The surface covered by this nanobody lies on a DUF4369 domain-containing protein from Bacteroidota. It comprises a phenylalanine-rich loop, strands bearing acidic and basic residues, and a helical stretch that, with its adjoining loop, mixes aliphatic side chains with glutamates.

Target sequence: MKKIVFFSLLASLFVLFHSCRKEDDKVAETIVNVKVQDISGAKQGVTVYMFKKDNGPGTTFFKPFFADKTVVTESNGVATFKLQEVYDLEVINHQSTLYFGVFDNNTPKGHVGVTIEKGQTKSATINLQ

Starting nanobody sequence: EVQLVESGGGVVQPGGSLRLSCAASGFIFKRSRMYWYRQAAGIERELIASITLFDFINYVDSVKGRFTISRDNSENTMYLQMNSLRAEDTGLYYCASNPRFGPPFTSQFAYWGQGTLVTVSS

The two are predicted to dock like this:
Amino acid sequence: MKKIVFFSLLASLFVLFHSCRKEDDKVAETIVNVKVQDISGAKQGVTVYMFKKDNGPGTTFFKPFFADKTVVTESNGVATFKLQEVYDLEVINHQSTLYFGVFDNNTPKGHVGVTIEKGQTKSATINLQ
Amino acid sequence: EVQLVESGGGVVQPGGSLRLSCAASGFIFKRSRMYWYRQAAGIERELIASITLFDFINYVDSVKGRFTISRDNSENTMYLQMNSLRAEDTGLYYCASNPRFGPPFTSQFAYWGQGTLVTVSS
């Protein structure tokens, strides 16, 4: 069925299978999109700091110096974190919660927690205080 | 057994340069956040630079622009390139690692090297 159906559904199904096969052959990236906004709307040029679970809000390590990664928001107010490395290096084998924060010096201005999963794209929003 | 061994310290004139190395063993170096600390005589250790597994780098203001931290995962070695050295940079330089729980302390959750001495004098 697999080979025969693959070849017997020529132009239309071949195009569909070709698209699916290309996407099926790629390792899906692990991505978190963090939007930053206030009452006036999305905020470009804002540094978003990422923290592993143990350094999240309420800990003494929830400060810029102890971040694991940063991304600056683009014109749409979104910071895109490409995180496949945490699975490729086996830092995280299943799912884990990461925290994302915005700071004025060491003062938190907003944060959000995101539970990441291998090969998934997650979205979250930080509403600035 | 975790071991961190610093090297590259020495005597240098103001404005000079040194490159420190921290050779690591006994843990998964590529997955670890690494730190440089320094200690001047009579003062507590000061955190000066850090580098994460994502190569995210932080410096304290007093060394920003003059010091460069880097790492080589294939050699399990972290480096500190120190340029434009000043008398106030004199001290014992330590590398440290705490791969699971924030910055290293003198507490039970920190791994430290023995230190390498940097002396900046005219």

All structures and binding effects described here were predicted computationally, and none was measured in a laboratory. Each mutant was derived from and compared with the parent sequence, meaning the best design at that point. Mutations always refer to the binder.

## Mutant 1

F56->L replaced a CDR2 phenylalanine whose contacts were unknown, because the starting nanobody could not be placed reliably on the target. The mutation was a predicted gain for binding and was retained. L56 lay against target A67, D68, K69 and T70, suggesting that leucine fitted this stretch better than a bulkier ring.

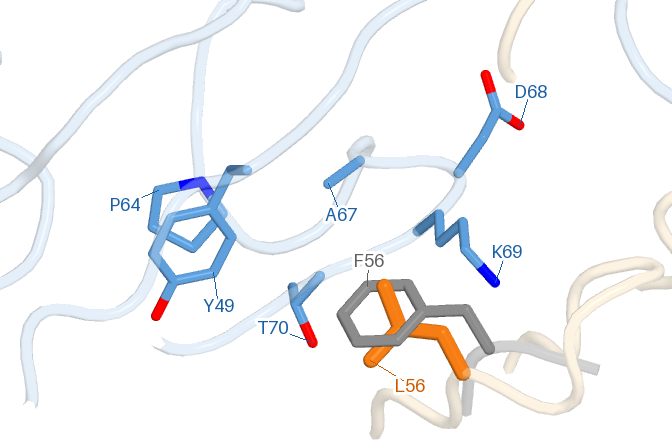
F56->L near target A67 to T70, with the old side chain gray, the new one orange and target residues blue. Here and below, any dashes link polar atoms that lie close in one sampled model; some don't hold up in repeat predictions, and the text doesn't count them.

## Mutant 2

R33->S/T52->S/N58->M altered CDR1 and CDR2. Binder R33 had formed a salt bridge with target D68, touched F66 and hydrogen-bonded to the F65 and F66 backbone. Binder T52 and N58 had bonded to the backbone of target D68 and F65, respectively.

Upon mutation, the complex was predicted to form more readily, and all three changes were carried forward. In a shifted pose, S33 only grazed target D68, S52 preserved the backbone bond, and M58 met target P64 and F65. Binder Y35 now reached target F66, and binder S50 bonded to the target F65 backbone. Smaller residues and a nonpolar methionine may have seated this loop better, although their contributions were not separated.

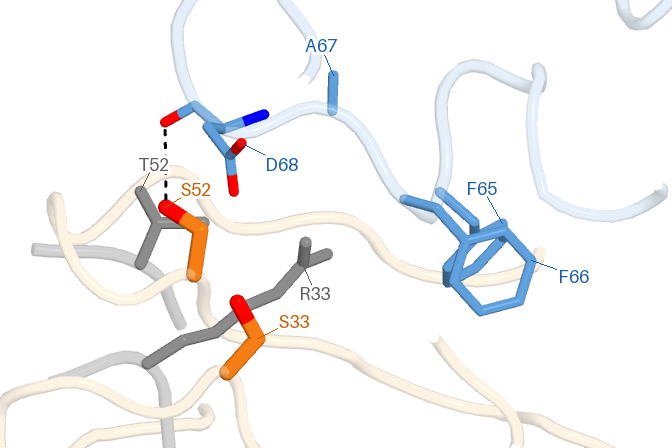
R33->S/T52->S beside target F65 to D68.

## Mutant 3

L53->Q/F54->L/R100->D changed two CDR2 residues that rested on target D68, with L53 also touching target V91 and F54 target V86. R100, in CDR3, had no persistent partner. The resulting sequence was predicted to bind much more loosely and was discarded. No reliable binding mode remained, possibly because CDR2 had lost hydrophobic surface.

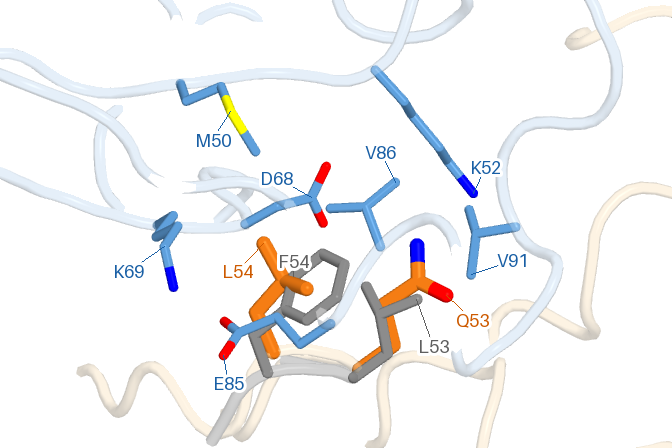
L53->Q/F54->L overlaid on the parent pose, near target D68, V86 and V91.

## Mutant 4

Y35->W/F54->S/F101->M spanned all three CDRs. Binder Y35 had contacted target F66, F54 had covered target D68 and V86, and F101 had brushed target K52 and N55. Compared with the parent sequence, this binder showed a large loss of predicted affinity and was not kept.

The pose moved, with W35 and S54 bonding to the backbone of target F65 and D68, respectively, M101 touching target K52, and binder L53 reaching target Y87. These contacts may not have compensated for removing the ring at position 54.

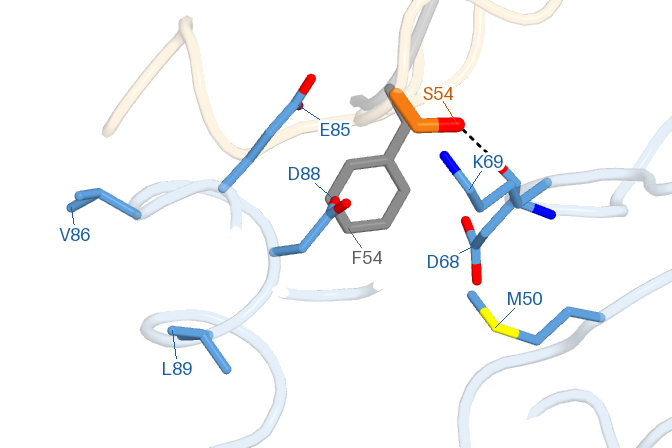
F54->S among target D68, K69, E85, V86 and L89.

## Mutant 5

N98->D/A110->L replaced two CDR3 residues that had lacked stable target contacts. The pair was flagged as probably much tighter in modelled binding, and this mutant became the parent sequence. D98 formed a salt bridge with target K52, and L110 leaned on target F61. Binder K30 also gained contact with target L89, and binder F101 with target D68 and V91. Pairing a charge and covering an aromatic ring could both have helped.

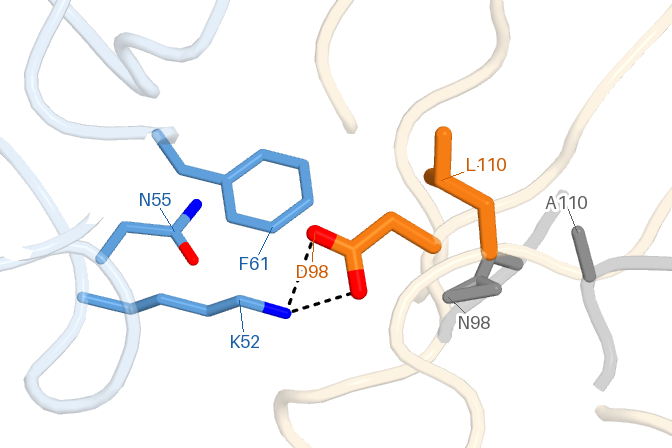
N98->D/A110->L with target K52, N55 and F61.

## Mutant 6

S33->H/Y35->M/Y59->M changed binder Y35, which sat against target F66, along with S33 and Y59, which skimmed target D68 and F65, respectively. The combination was a predicted loss for binding and was dropped. H33 bonded to the target F65 backbone, H33 and M35 both touched target F66, and M59 remained peripheral. Binder L53 lost target V91, which may have contributed.

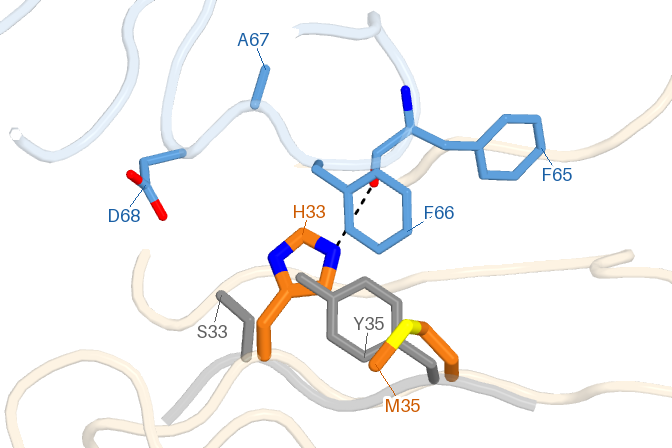
S33->H/Y35->M beside target F65 to D68.

## Mutant 7

S52->K replaced the CDR2 serine that nestled against target D68 and bonded to its backbone. Upon this mutation, the complex was predicted to form far less readily, so serine stayed. The binder could no longer be positioned with confidence, suggesting too little room for a long, charged side chain.

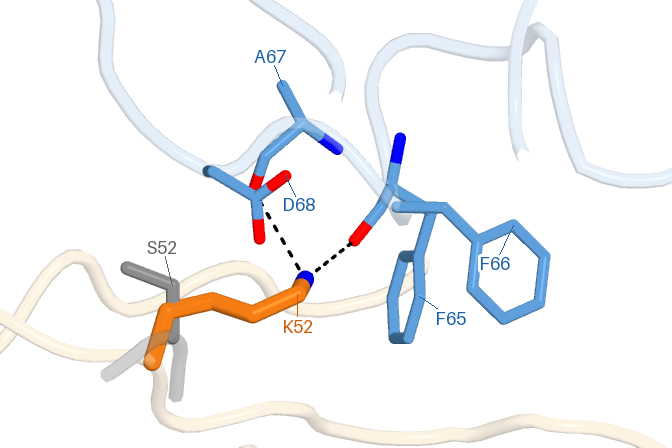
S52->K near target F65 to D68.

## Mutant 8

D98->H exchanged the binder aspartate paired with target K52. The sequence containing it was expected to bind much more loosely and was set aside. H98 contacted target F61 instead, while binder K30 lost its packing against target L89, and binder R31 and L53 theirs against target V91. The salt bridge may therefore have steadied the wider interface.

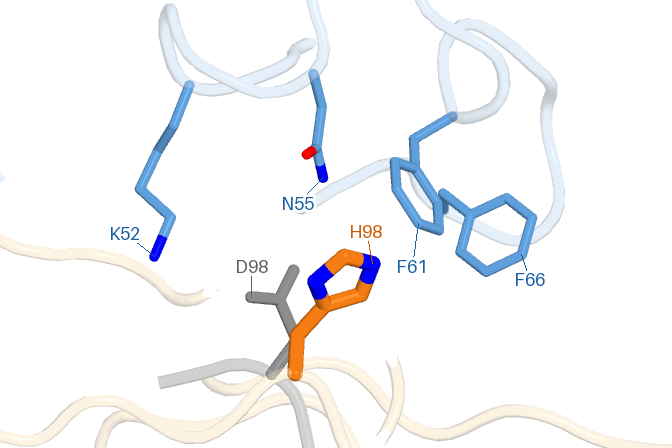
D98->H with target K52, N55, F61 and F66.

## Mutant 9

F101->V shortened a CDR3 residue that touched target K52, D68 and V91. Its computed binding was probably indistinguishable from that of the parent sequence, which was retained. V101 made no lasting contact, implying that the ring's contacts had contributed little overall.

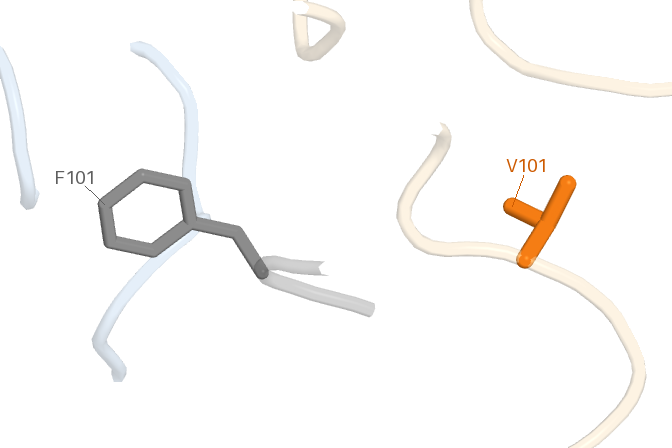
F101->V with the parent overlaid on the mutant pose and no target residue near enough to draw.

## Mutant 10

F54->N/L56->E/R100->G altered CDR2 and CDR3. Binder F54 had lain among target D68, K69, E85, V86 and L89, L56 along target A67 to T70, and R100 near the like-charged target K52. Together, the mutations were a large predicted loss for binding and were rejected. No dependable pose emerged. Polar replacements probably disrupted CDR2 packing, and E56 may have been repelled by target D68.

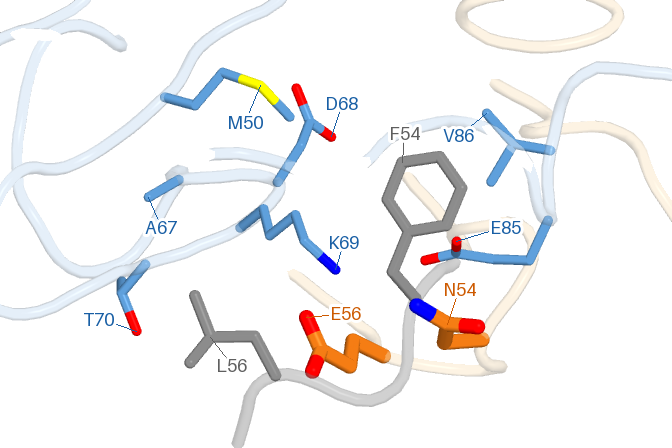
F54->N/L56->E near target A67 to T70, E85 and V86.

## Mutant 11

S52->E/R100->W replaced the serine bonded to target D68 and the arginine beside target K52. With these mutations, the modelled complex formed far less readily, and neither was kept. The binder's placement became uncertain. Glutamate, like lysine, may have crowded position 52, here also bringing two acids together, although the tryptophan could have contributed.

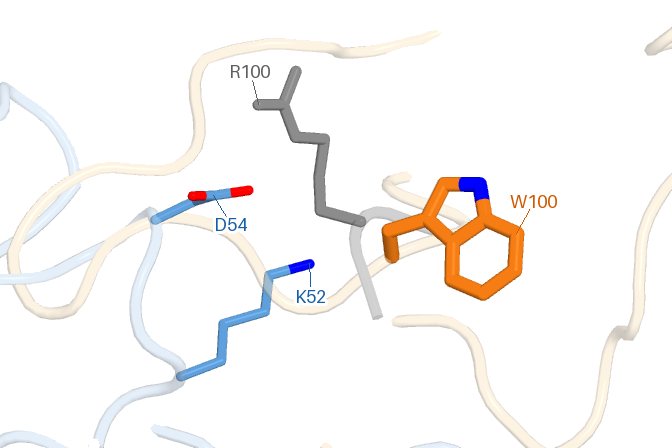
R100->W overlaid on the parent pose, near target K52 and D54.

## Mutant 12

F54->Y added a hydroxyl to the binder ring lodged between target D68 and K69 and the helical E85, V86 and L89. This sequence was predicted to bind much more loosely and was discarded. Y54 hydrogen-bonded to target D88 but left those helical residues as the pose shifted. Binder K30 and R31 lost interactions with target L89, and binder F101 lost target K52. Satisfying the hydroxyl plausibly drew the ring out of its partly hydrophobic site.

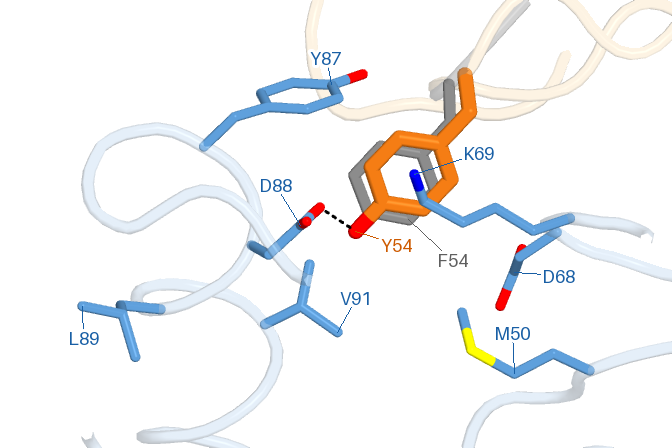
F54->Y among target D68, K69, D88 and L89.

## Mutant 13

Y59->L/D98->W/R100->D changed a tyrosine that grazed target F65, the aspartate paired with target K52, and the arginine near that lysine. Relative to the parent sequence, the binder showed a loss of predicted affinity and was not retained.

L59 stayed marginal, W98 touched target N55 and F61, and D100 found no stable partner. Binder R31 gained a bond to the target E90 backbone, but binder K30, L53 and F101 lost packing contacts. Removal of the salt bridge was a likely cause, though the contacts did not clearly explain why the penalty was milder than for D98->H.

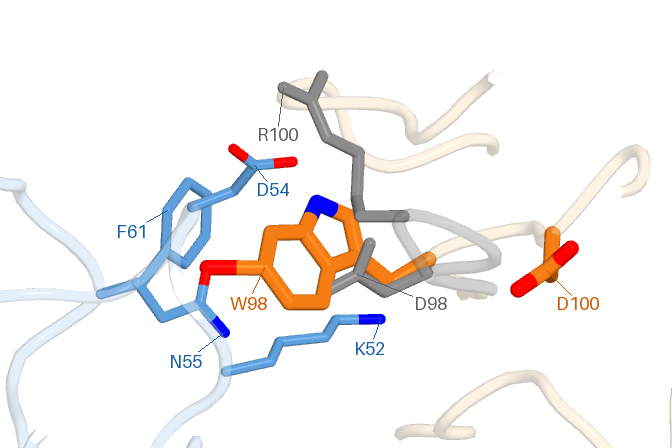
D98->W/R100->D with target K52, D54, N55 and F61.

## Mutant 14

Y35->H replaced the CDR1 tyrosine resting on target F66. It was flagged as probably much looser in predicted binding, and tyrosine was kept. H35 held no steady contact and the pose changed. Binder K30 and R31 lost interactions around target L89 and V91, while binder F101 reached target Y87. The smaller, more polar ring apparently could not maintain packing with target F66.

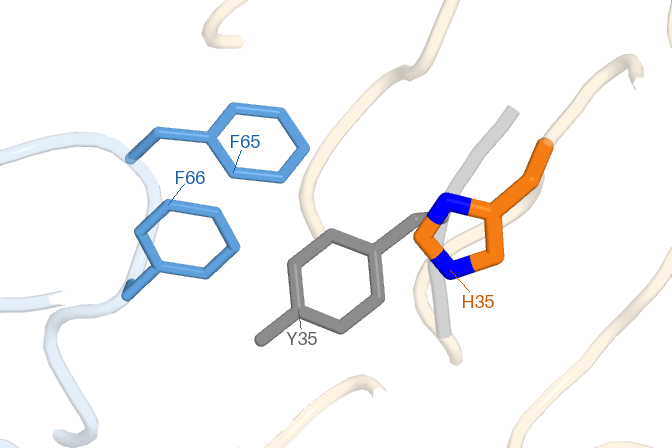
Y35->H beside target F65 and F66.

## Mutant 15

M58->N/D98->N/F109->K restored two starting residues and introduced a CDR3 lysine. Binder M58 had covered target P64 and F65, D98 had paired with target K52, and F109 had touched target F61. The set was a large predicted loss for binding and was dropped. N58 retained only target F65, N98 formed no salt bridge, K109 scarcely reached target F61, and binder L53 lost target V91. Lost charge pairing and reduced nonpolar contact could both have mattered.

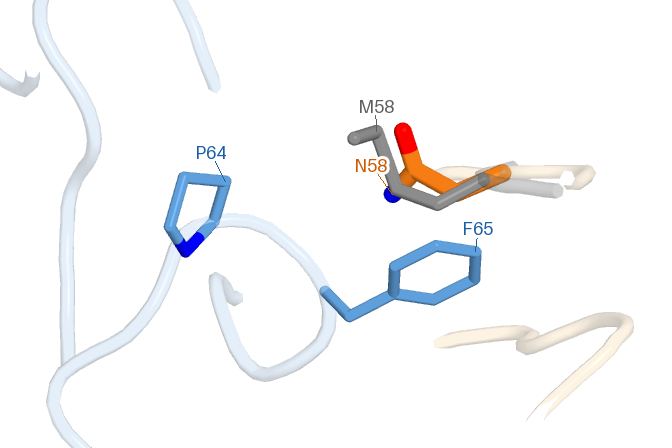
M58->N beside target P64 and F65.

## Final design and target preferences

The best design was mutant 5, carrying R33->S/T52->S/F56->L/N58->M/N98->D/A110->L. Its predicted binding was far better than that of the starting nanobody, and its interface was modelled with confidence.

Final sequence: EVQLVESGGGVVQPGGSLRLSCAASGFIFKRSSMYWYRQAAGIERELIASISLFDLIMYVDSVKGRFTISRDNSENTMYLQMNSLRAEDTGLYYCASDPRFGPPFTSQFLYWGQGTLVTVSS

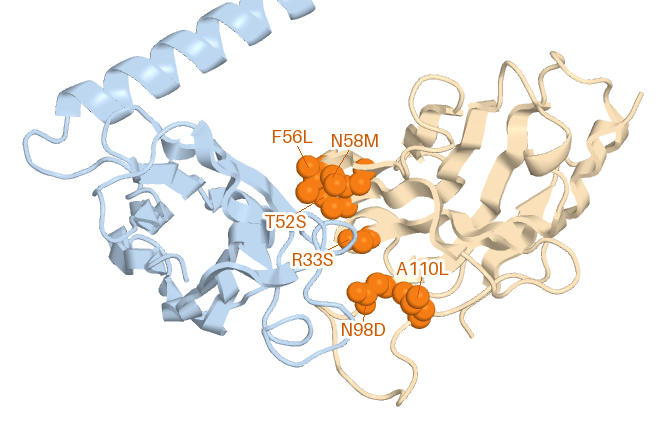
The final complex, with the target pale blue, the binder pale orange and side chains differing from the start as orange spheres.

The predictions favored a largely hydrophobic CDR2, with phenylalanine at 54 between the target's strand and helix, leucine at 56 along target A67 to T70, and a small hydrogen-bonding residue at 52 against the target D68 backbone. They also favored tyrosine at 35 on target F66 and aspartate at 98 opposite target K52. Nonpolar residues at binder 53 (on target V91), 58 (on P64 and F65), and 109 and 110 (on F61) appeared suitable but were varied only in combinations. Binder K30, R31, L47, S50 and V60 made contacts but were never mutated, whereas position 101 tolerated valine.

The predictions disfavored long charged residues at binder 52, smaller or more polar residues at 54, histidine at 35, and removal of the acid at 98. New hydrogen bonds did not rescue mutants that gave up the position 54 packing or the salt bridge to target K52.